Designing a nanobody against an XRE family transcriptional regulator

The starting design is a nanobody (VHH) of 115 residues, modelled against a largely helical surface of a DNA-binding XRE family transcriptional regulator from Paracoccaceae.

Target sequence: MSLNTLAAGEDELLPADYVNRLLNGENALCVYRDLRGMTQAALAEKAGVNRVTVAEIETGRKQGSVATLRALANALGVSLDDLAD

Starting nanobody: EVQLVESGGGLVQTGDSLRLSCAASGSDDPFKIMAWFRQAPGKQRELVARVNRGLITDYADFAKVRFTISRDTAKQTVYLQMSSLRPEDTAVYYCAVLLGARGYWGQGTQVTVSS

A model of the two together, with the target as the first chain:
Amino acid sequence: MSLNTLAAGEDELLPADYVNRLLNGENALCVYRDLRGMTQAALAEKAGVNRVTVAEIETGRKQGSVATLRALANALGVSLDDLAD
Amino acid sequence: EVQLVESGGGLVQTGDSLRLSCAASGSDDPFKIMAWFRQAPGKQRELVARVNRGLITDYADFAKVRFTISRDTAKQTVYLQMSSLRPEDTAVYYCAVLLGARGYWGQGTQVTVSS
């Protein structure tokens, strides 16, 4: 998968409701997971990470390591920058 | 820390035009989204227009004909050209930007359109 394909999906206009959620401070992992129609469990399985870790990142209890966020970004088809500050 | 400074608001007459500006400081990285929102008295804050890094724009229905959003990436600045203003456009206009996963908001600039 080329970077241009991911960038095109991420650089195209996100639906306004999802942009509003991000601008209002909702956790990006949660917003992008909802955009892809995935449960926390499905995302964890696809990314090869612990289900509890996904939940903790979404609540802000943990930030997640770079490796974890990269795995999640790949599973969601977004860039690492979309999930990290 | 990202800081946003809006300018260009004021009191104008029905039919007038205004150009709002929002200058962002505190980061050299391009914002994923730069946007304008507005909040009229007693109403919820609503999107006016937004523009992404690729200069693709989207507008609320009320803004599609009368307002134009643009950005100057080198200056990290977003503009809103408002034409044919009406009293119902009276609101505080807010700049918002998304840098990575984090959103930032300006303090707002008042636009008042008298009949």
């Amino acid at each position: 998968m080329s970077l241009n394909t991911l960038a095109a999906g991420e650089d195209e206009l996100l639906p306004a409701d999802y942009v509003n959620r991000l601008l209002n401070g909702e956790n990006a992992l949660c917003v992008y997971r909802d955009l892809r129609g995935m449960t926390q469990a499905a995302l964890a399985e696809k990314a090869g990470v612990n289900r509890v870790t996904v939940a903790e990142i979404e609540t802000g209890r943990k930030q997640g390591s770079v490796a974890t966020l990269r795995a999640l970004a790949n599973a969601l088809g977004v860039s690492l920058d979309d999930l990290a500050d | 820390e990202v800081q946003l400074v809006e300018s260009g608001g004021g009191l104008v007459q029905t039919g007038d035009s205004l150009r709002l500006s929002c200058a962002a400081s505190g980061s050299d990285d391009p914002f994923k989204i730069m946007a304008w929102f507005r909040q009229a008295p007693g109403k919820q804050r609503e999107l006016v227009a937004r523009v992404n890094r690729g200069l693709i724009t989207d507008y609320a229905d009320f803004a599609k004909v009368r307002f134009t959003i643009s950005r100057d990436t080198a200056k990290q600045t977003v503009y809103l050209q408002m034409s044919s203003l009406r009293p119902e456009d009276t609101a505080v206009y807010y700049c918002a930007v998304l840098l990575g996963a984090r959103g930032y908001w300006g303090q707002g600039t008042q636009v008042t359109v008298s009949s």

Residues are numbered sequentially along each chain, so the nanobody's positions follow no antibody numbering scheme. All structures and binding outcomes here come from computation, and none has been measured.

The nanobody uses both its loops and its framework. In CDR1, Lys32 forms a salt bridge with target Asp82. In CDR2, Arg50, Asn52, Ile56 and Asp58 gather around target Leu13, and Arg50 also touches target Ala16 and hydrogen-bonds to the backbone of target Leu14. In CDR3, Ala96 rests on target Leu23, Leu98 on target Leu22 and Leu23, and Ala101 on target Leu83. From the framework, Phe37 lies against target Asn20 and Leu23, while Trp105 packs against that same leucine and hydrogen-bonds to its backbone.

Each mutant is built on, and compared with, the best design so far, called the reference. Edits always refer to nanobody positions.

1. Versus the reference, L98P is predicted to bind far worse. Leu98 in CDR3 covers target Leu22 and Leu23, whereas the proline mutant has no reliable placement on the target, so its contacts cannot be read. Proline shortens the side chain and restricts the backbone, and either effect could spoil this hydrophobic fit. The starting design remains the reference.

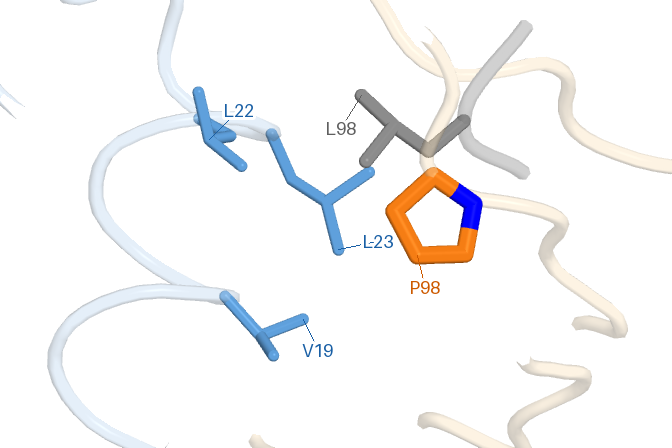
The L98P edit near target Val19, Leu22 and Leu23, with the old side chain in gray, the new one in orange and target residues in blue. In every panel, a dashed line is a polar contact in that particular model; the text follows the consensus of the predictions, so the two can differ.

2. Introduced into this binder, K32W is a large setback for predicted binding. Lys32 in CDR1 pairs with target Asp82, and with tryptophan in its place the model finds no dependable pose. A bulky, neutral ring cannot form a salt bridge, so the loss of the charge pair is a plausible cause. Lys32 stays.

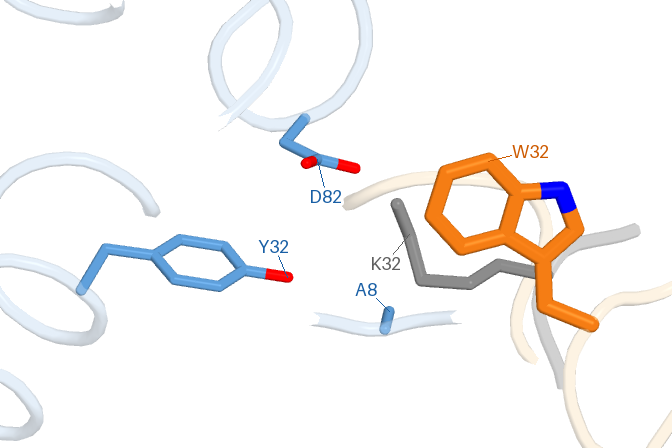
The K32W edit, with target Ala8, Tyr32 and Asp82.

3. Following R50L, the target is expected to be bound better than by the reference. Arg50 in CDR2 touches target Leu13 and Ala16 and hydrogen-bonds to the Leu14 backbone. Leucine keeps only the Ala16 contact and adds target Val19. These neighbours are nonpolar, so an uncharged side chain probably suits them better than a partly buried charge, even at the price of a hydrogen bond. This mutant becomes the reference.

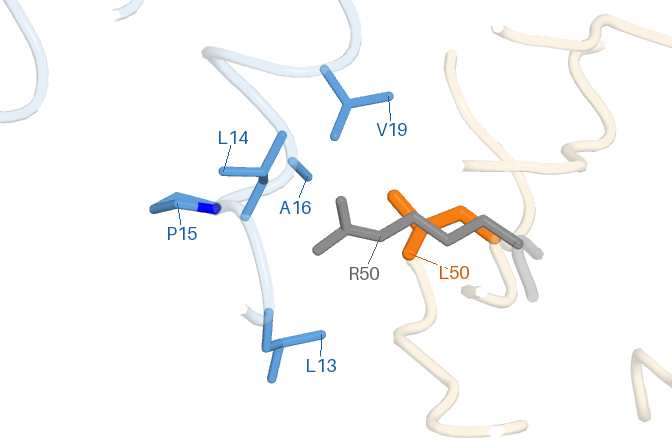
The R50L edit, with target Leu13, Leu14, Pro15, Ala16 and Val19.

4. Compared with the reference, L98F binds far worse in the prediction. Phenylalanine keeps the contacts of Leu98 with target Leu22 and Leu23 and also reaches Val19, but nanobody Trp105 loses its hydrogen bond to the target Leu23 backbone. The ring may be too large to fit without disturbing its surroundings. Note that touching more of the target need not mean fitting it better. The edit is dropped.

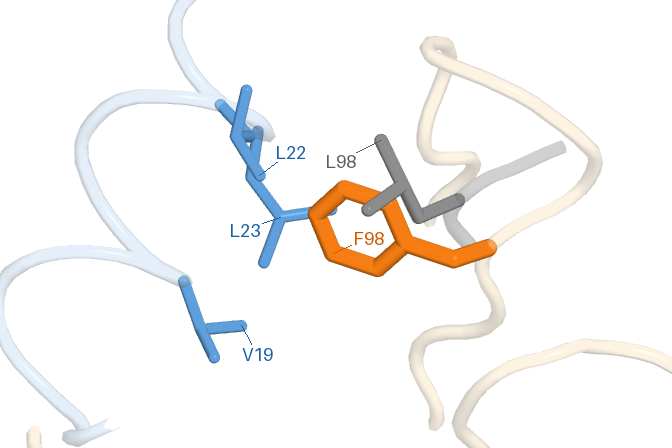
The L98F edit, with target Val19, Leu22 and Leu23.

5. In this binder, G100R is a predicted improvement. Gly100 in CDR3 only grazes target Asp81, Asp82 and Ala84, whereas arginine packs against Asp81. No salt bridge is seen, but this part of the target is acidic, and a long, positively charged side chain plausibly adds both contact surface and electrostatic attraction. Arg100 joins Leu50 in the new reference.

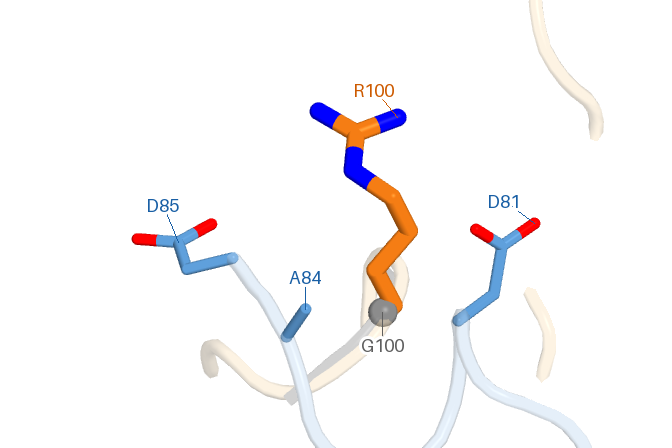
The G100R edit, with target Asp81, Ala84 and Asp85.

6. After L98I and A101L together, the target is expected to be bound far worse than by the reference. Ile98 adds target Val19 to the contacts leucine makes with Leu22 and Leu23. Leu101 leaves alanine's partner, target Leu83, for target Leu22, Ala28, Tyr32 and Asp82. The pose shifts, and CDR2 is affected too: Leu50 trades target Val19 for Leu13, and Ile56 loses its hold on Leu13. Altered branching at 98 or extra bulk at 101 could be responsible, and this mutant cannot separate them. Neither edit is kept.

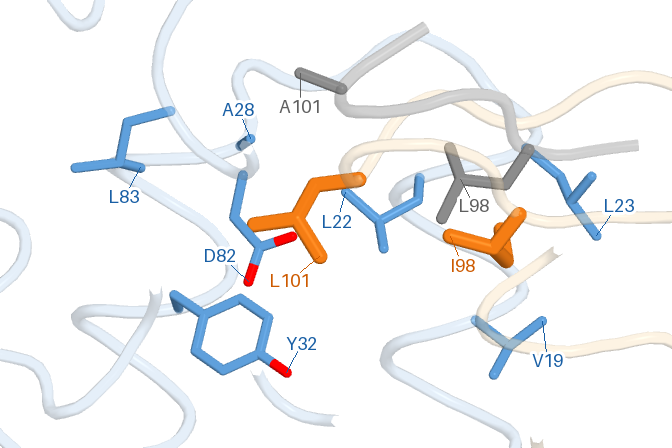
The L98I and A101L edits, with target Val19, Leu22, Leu23, Ala28, Tyr32, Asp82 and Leu83.

7. Versus the reference, the mutant carrying D28T and L50Y is predicted to bind better. Position 28 in CDR1 has no lasting contact with the target as either aspartate or threonine. At 50, tyrosine keeps target Val19, exchanges Ala16 for Leu13 and restores the hydrogen bond to the target Leu14 backbone. Tyrosine can offer both nonpolar packing and a hydrogen bond without carrying a charge. That makes it an attractive explanation, although neither edit is tested alone. Both pass into the new reference.

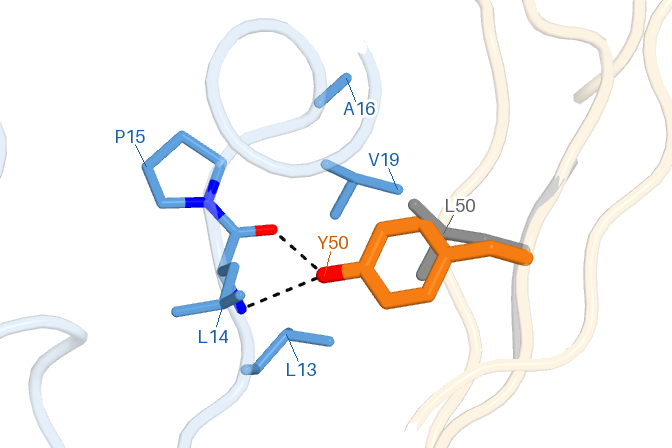
The L50Y edit, with target Leu13, Leu14, Pro15, Ala16 and Val19.

8. Introduced into this binder, R102K is a neutral change for predicted binding. Arg102 in CDR3 lies against target Asp85, which lysine only brushes. Both side chains are positive, so the general charge match may matter more here than close packing. The reference keeps Arg102.

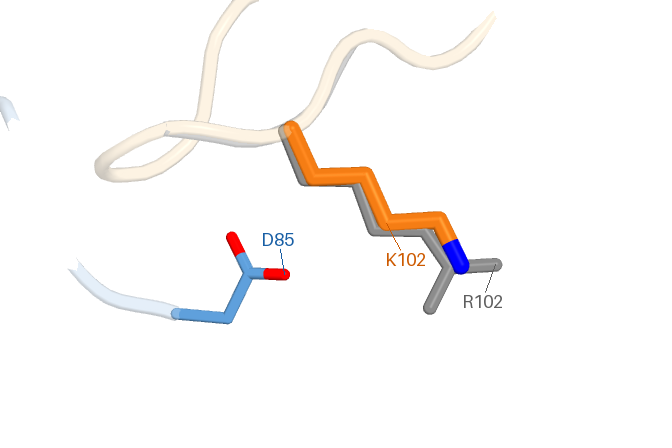
The R102K edit, with target Asp85.

9. Following P30I, the target is expected to be bound about as well as by the reference. Neither proline nor isoleucine at this CDR1 position makes a steady contact, so the new hydrophobic side chain apparently has nothing on the target to pack against. Pro30 stays.

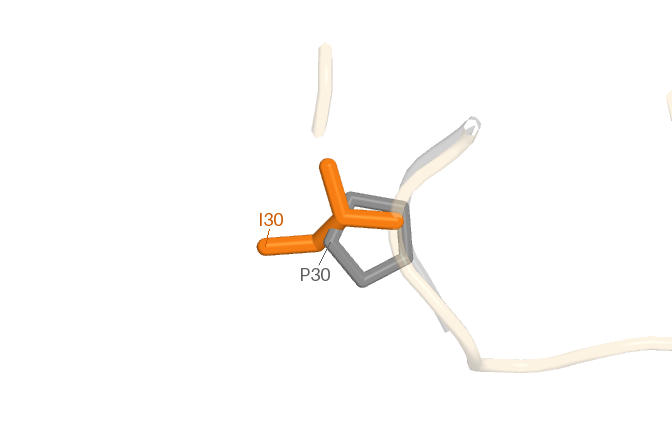
The P30I edit, with no target residue near enough to be drawn.

10. Against the reference, K32V is computed to bind far worse. Lys32 both packs against target Asp82 and forms a salt bridge with it, while valine scarcely reaches it. A large neutral residue and a small one have now both done badly here, which suggests that lysine's positive charge and reach are what count. The edit is dropped.

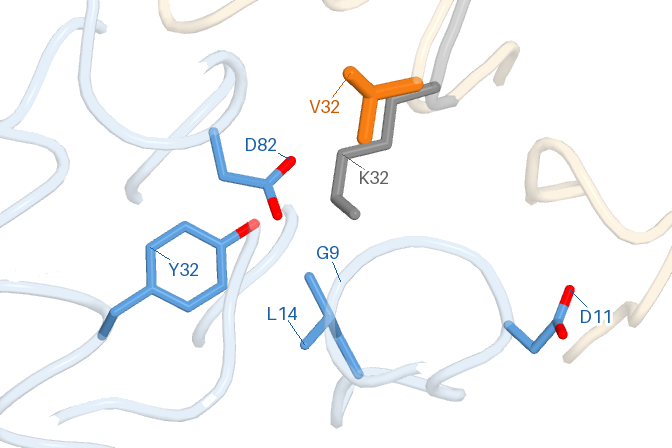
The K32V edit, with target Gly9, Asp11, Leu14, Tyr32 and Asp82.

11. In this binder, L99D leaves predicted binding about the same. Although it lies between Leu98 and Arg100 in CDR3, position 99 has no steady target contact with either side chain, which may be why it tolerates so different a chemistry. Elsewhere, Tyr50 gains packing and a backbone hydrogen bond with target Ala16, and Asn52 gains a hydrogen bond to the target Glu12 backbone. These additions bring no clear benefit, and the reference is unchanged.

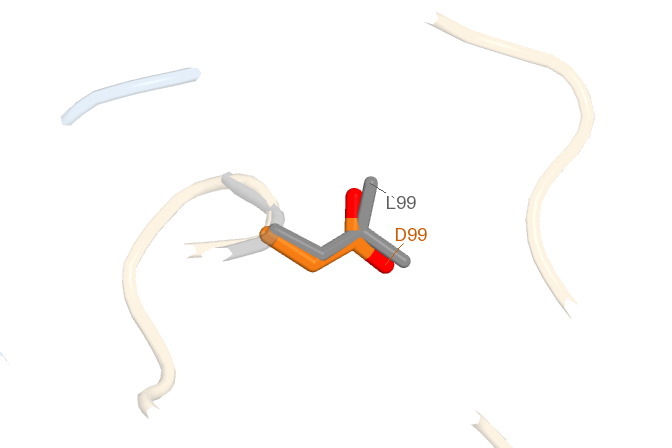
The L99D edit, with no target residue in drawing range.

12. With R53Y and A96L, the target is expected to be bound far worse than by the reference. Arg53 in CDR2 only skims target Asp11, and tyrosine there has no steady partner. Leu96 in CDR3 touches target Leu23 as alanine does, but Trp105 loses both its packing and its hydrogen bond with that residue. The larger side chain at 96 may crowd Trp105 away, though a cost from removing the charge at 53 cannot be excluded. Both edits are discarded.

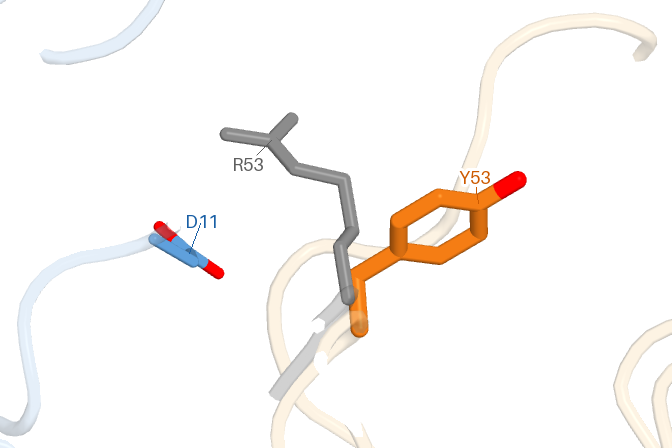
The R53Y edit, with target Asp11.

13. Versus the reference, the combination of N52Y and G103Y is predicted to bind worse. Asn52 in CDR2 lightly touches target Asp11, Glu12 and Leu13, whereas tyrosine packs against Glu12, Leu13 and Leu14. In CDR3, glycine's faint contact with target Leu23 gives way to tyrosine packing on Leu23 and Gly25. Tyr50 also gains packing and a backbone hydrogen bond with target Ala16, and Arg102 a salt bridge with target Asp85, while Lys32 loses its packing against target Asp82. These mostly added contacts do not explain the decline, and neither edit can be singled out. The reference stands.

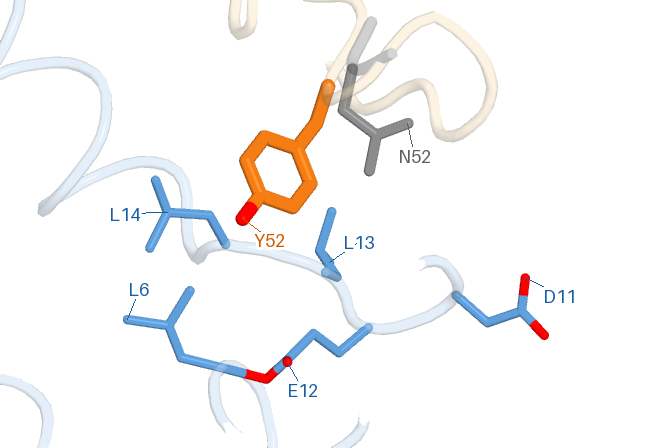
The N52Y edit, with target Leu6, Asp11, Glu12, Leu13 and Leu14.

14. Introduced into this binder, A101P is a large predicted setback. Ala101 sits against target Leu83, but proline contacts target Ala84 and Asp85 instead. Its ring may bend CDR3 away from the hydrophobic partner. Leu101 also leaves Leu83 in mutant 6, although a second edit is present there. Alanine is retained.

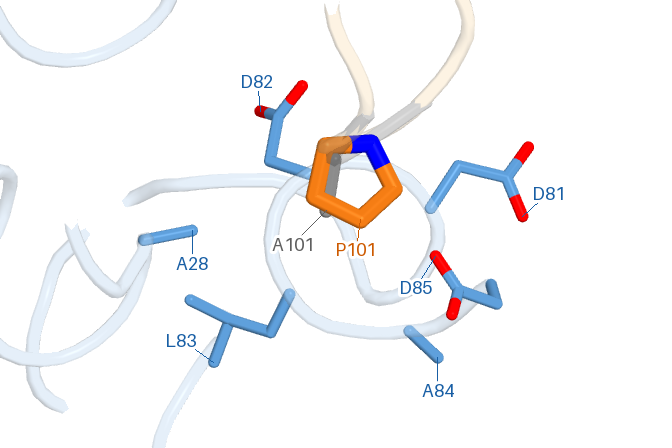
The A101P edit, with target Ala28, Asp81, Asp82, Leu83, Ala84 and Asp85.

15. After T57V, the target is expected to be bound about as well as by the reference. Threonine and valine have similar shapes, and both make only marginal contact with target Leu13 from this CDR2 position. The threonine hydroxyl therefore seems to contribute little to the interface. The edit is not carried forward.

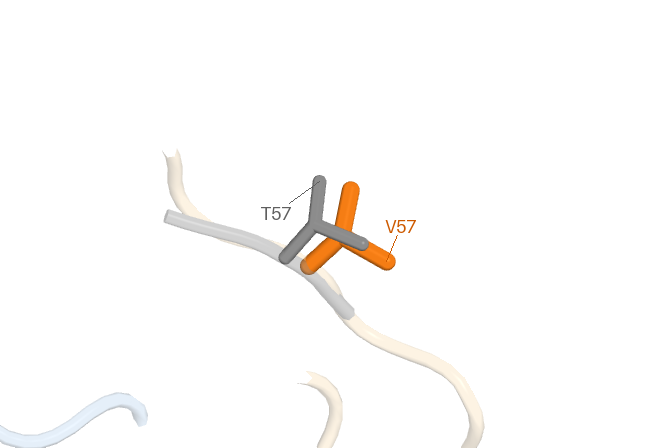
The T57V edit, with no target residue close enough to appear.

16. Compared with the reference, A101V is predicted to bind about equally well. Valine keeps alanine's contact with target Leu83 and adds target Ala28 and Ala84, while Arg102 gains a salt bridge with target Asp85. Unlike leucine and proline, valine stays on Leu83, which may be why it is tolerated. The extra contacts give no clear advantage, so Ala101 stays.

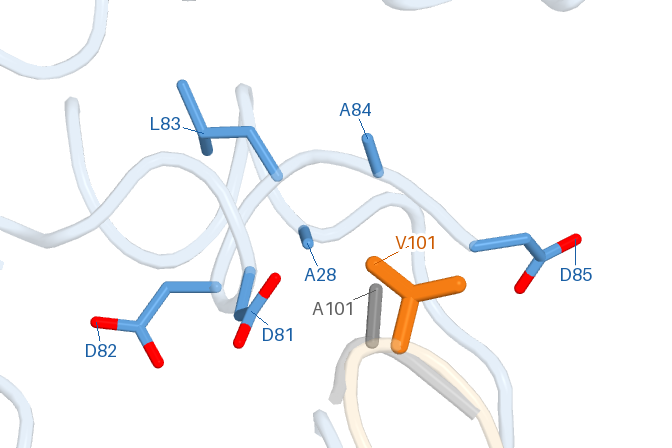
The A101V edit, with target Ala28, Asp81, Asp82, Leu83, Ala84 and Asp85.

The best design overall is mutant 7, which differs from the start by D28T, R50Y (reached by way of leucine) and G100R. It is predicted to bind far better than the starting design, and its interface is modelled with confidence.

Final nanobody: EVQLVESGGGLVQTGDSLRLSCAASGSTDPFKIMAWFRQAPGKQRELVAYVNRGLITDYADFAKVRFTISRDTAKQTVYLQMSSLRPEDTAVYYCAVLLRARGYWGQGTQVTVSS

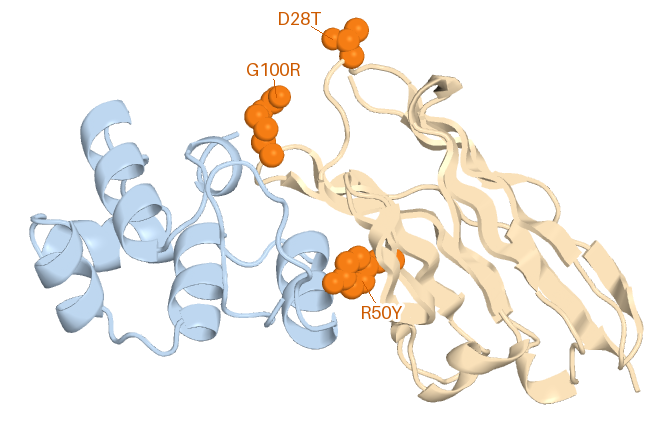
The whole final complex, with the target in pale blue, the nanobody in pale orange and the side chains that differ from the start as orange spheres.

What does this target want from a binder? First, the predictions favor a close hydrophobic fit around target Leu22 and Leu23, supplied by nanobody Phe37, Ala96, Leu98 and Trp105. Leucine is preferred at 98 over every alternative tried, and alanine is the safer choice at 96. Both mutants that lose the Trp105 hydrogen bond to the target backbone in a readable pose fare far worse.

Second, they favor an uncharged side chain at 50 that reaches target Val19. The best design has tyrosine there, which also shares target Leu13 with Ile56 and hydrogen-bonds to the target Leu14 backbone. Nanobody Ile33 on target Val19, Leu47 on target Ala16 and a hydrogen bond from Arg45 to target Asn24 complete this side of the interface.

Third, they favor positive charge facing the target's acidic C-terminal end: Lys32 for target Asp82, Arg100 for target Asp81, and arginine or lysine at 102 for target Asp85. Within this region, position 101 should stay small and nonpolar, alanine or valine, and in contact with target Leu83.

The substitutions tried at 30, 57 and 99 make little predicted difference. The changes to avoid, on these predictions, are neutral residues at 32, proline at 98 or 101, and added bulk around target Leu23, even where that bulk creates new contacts.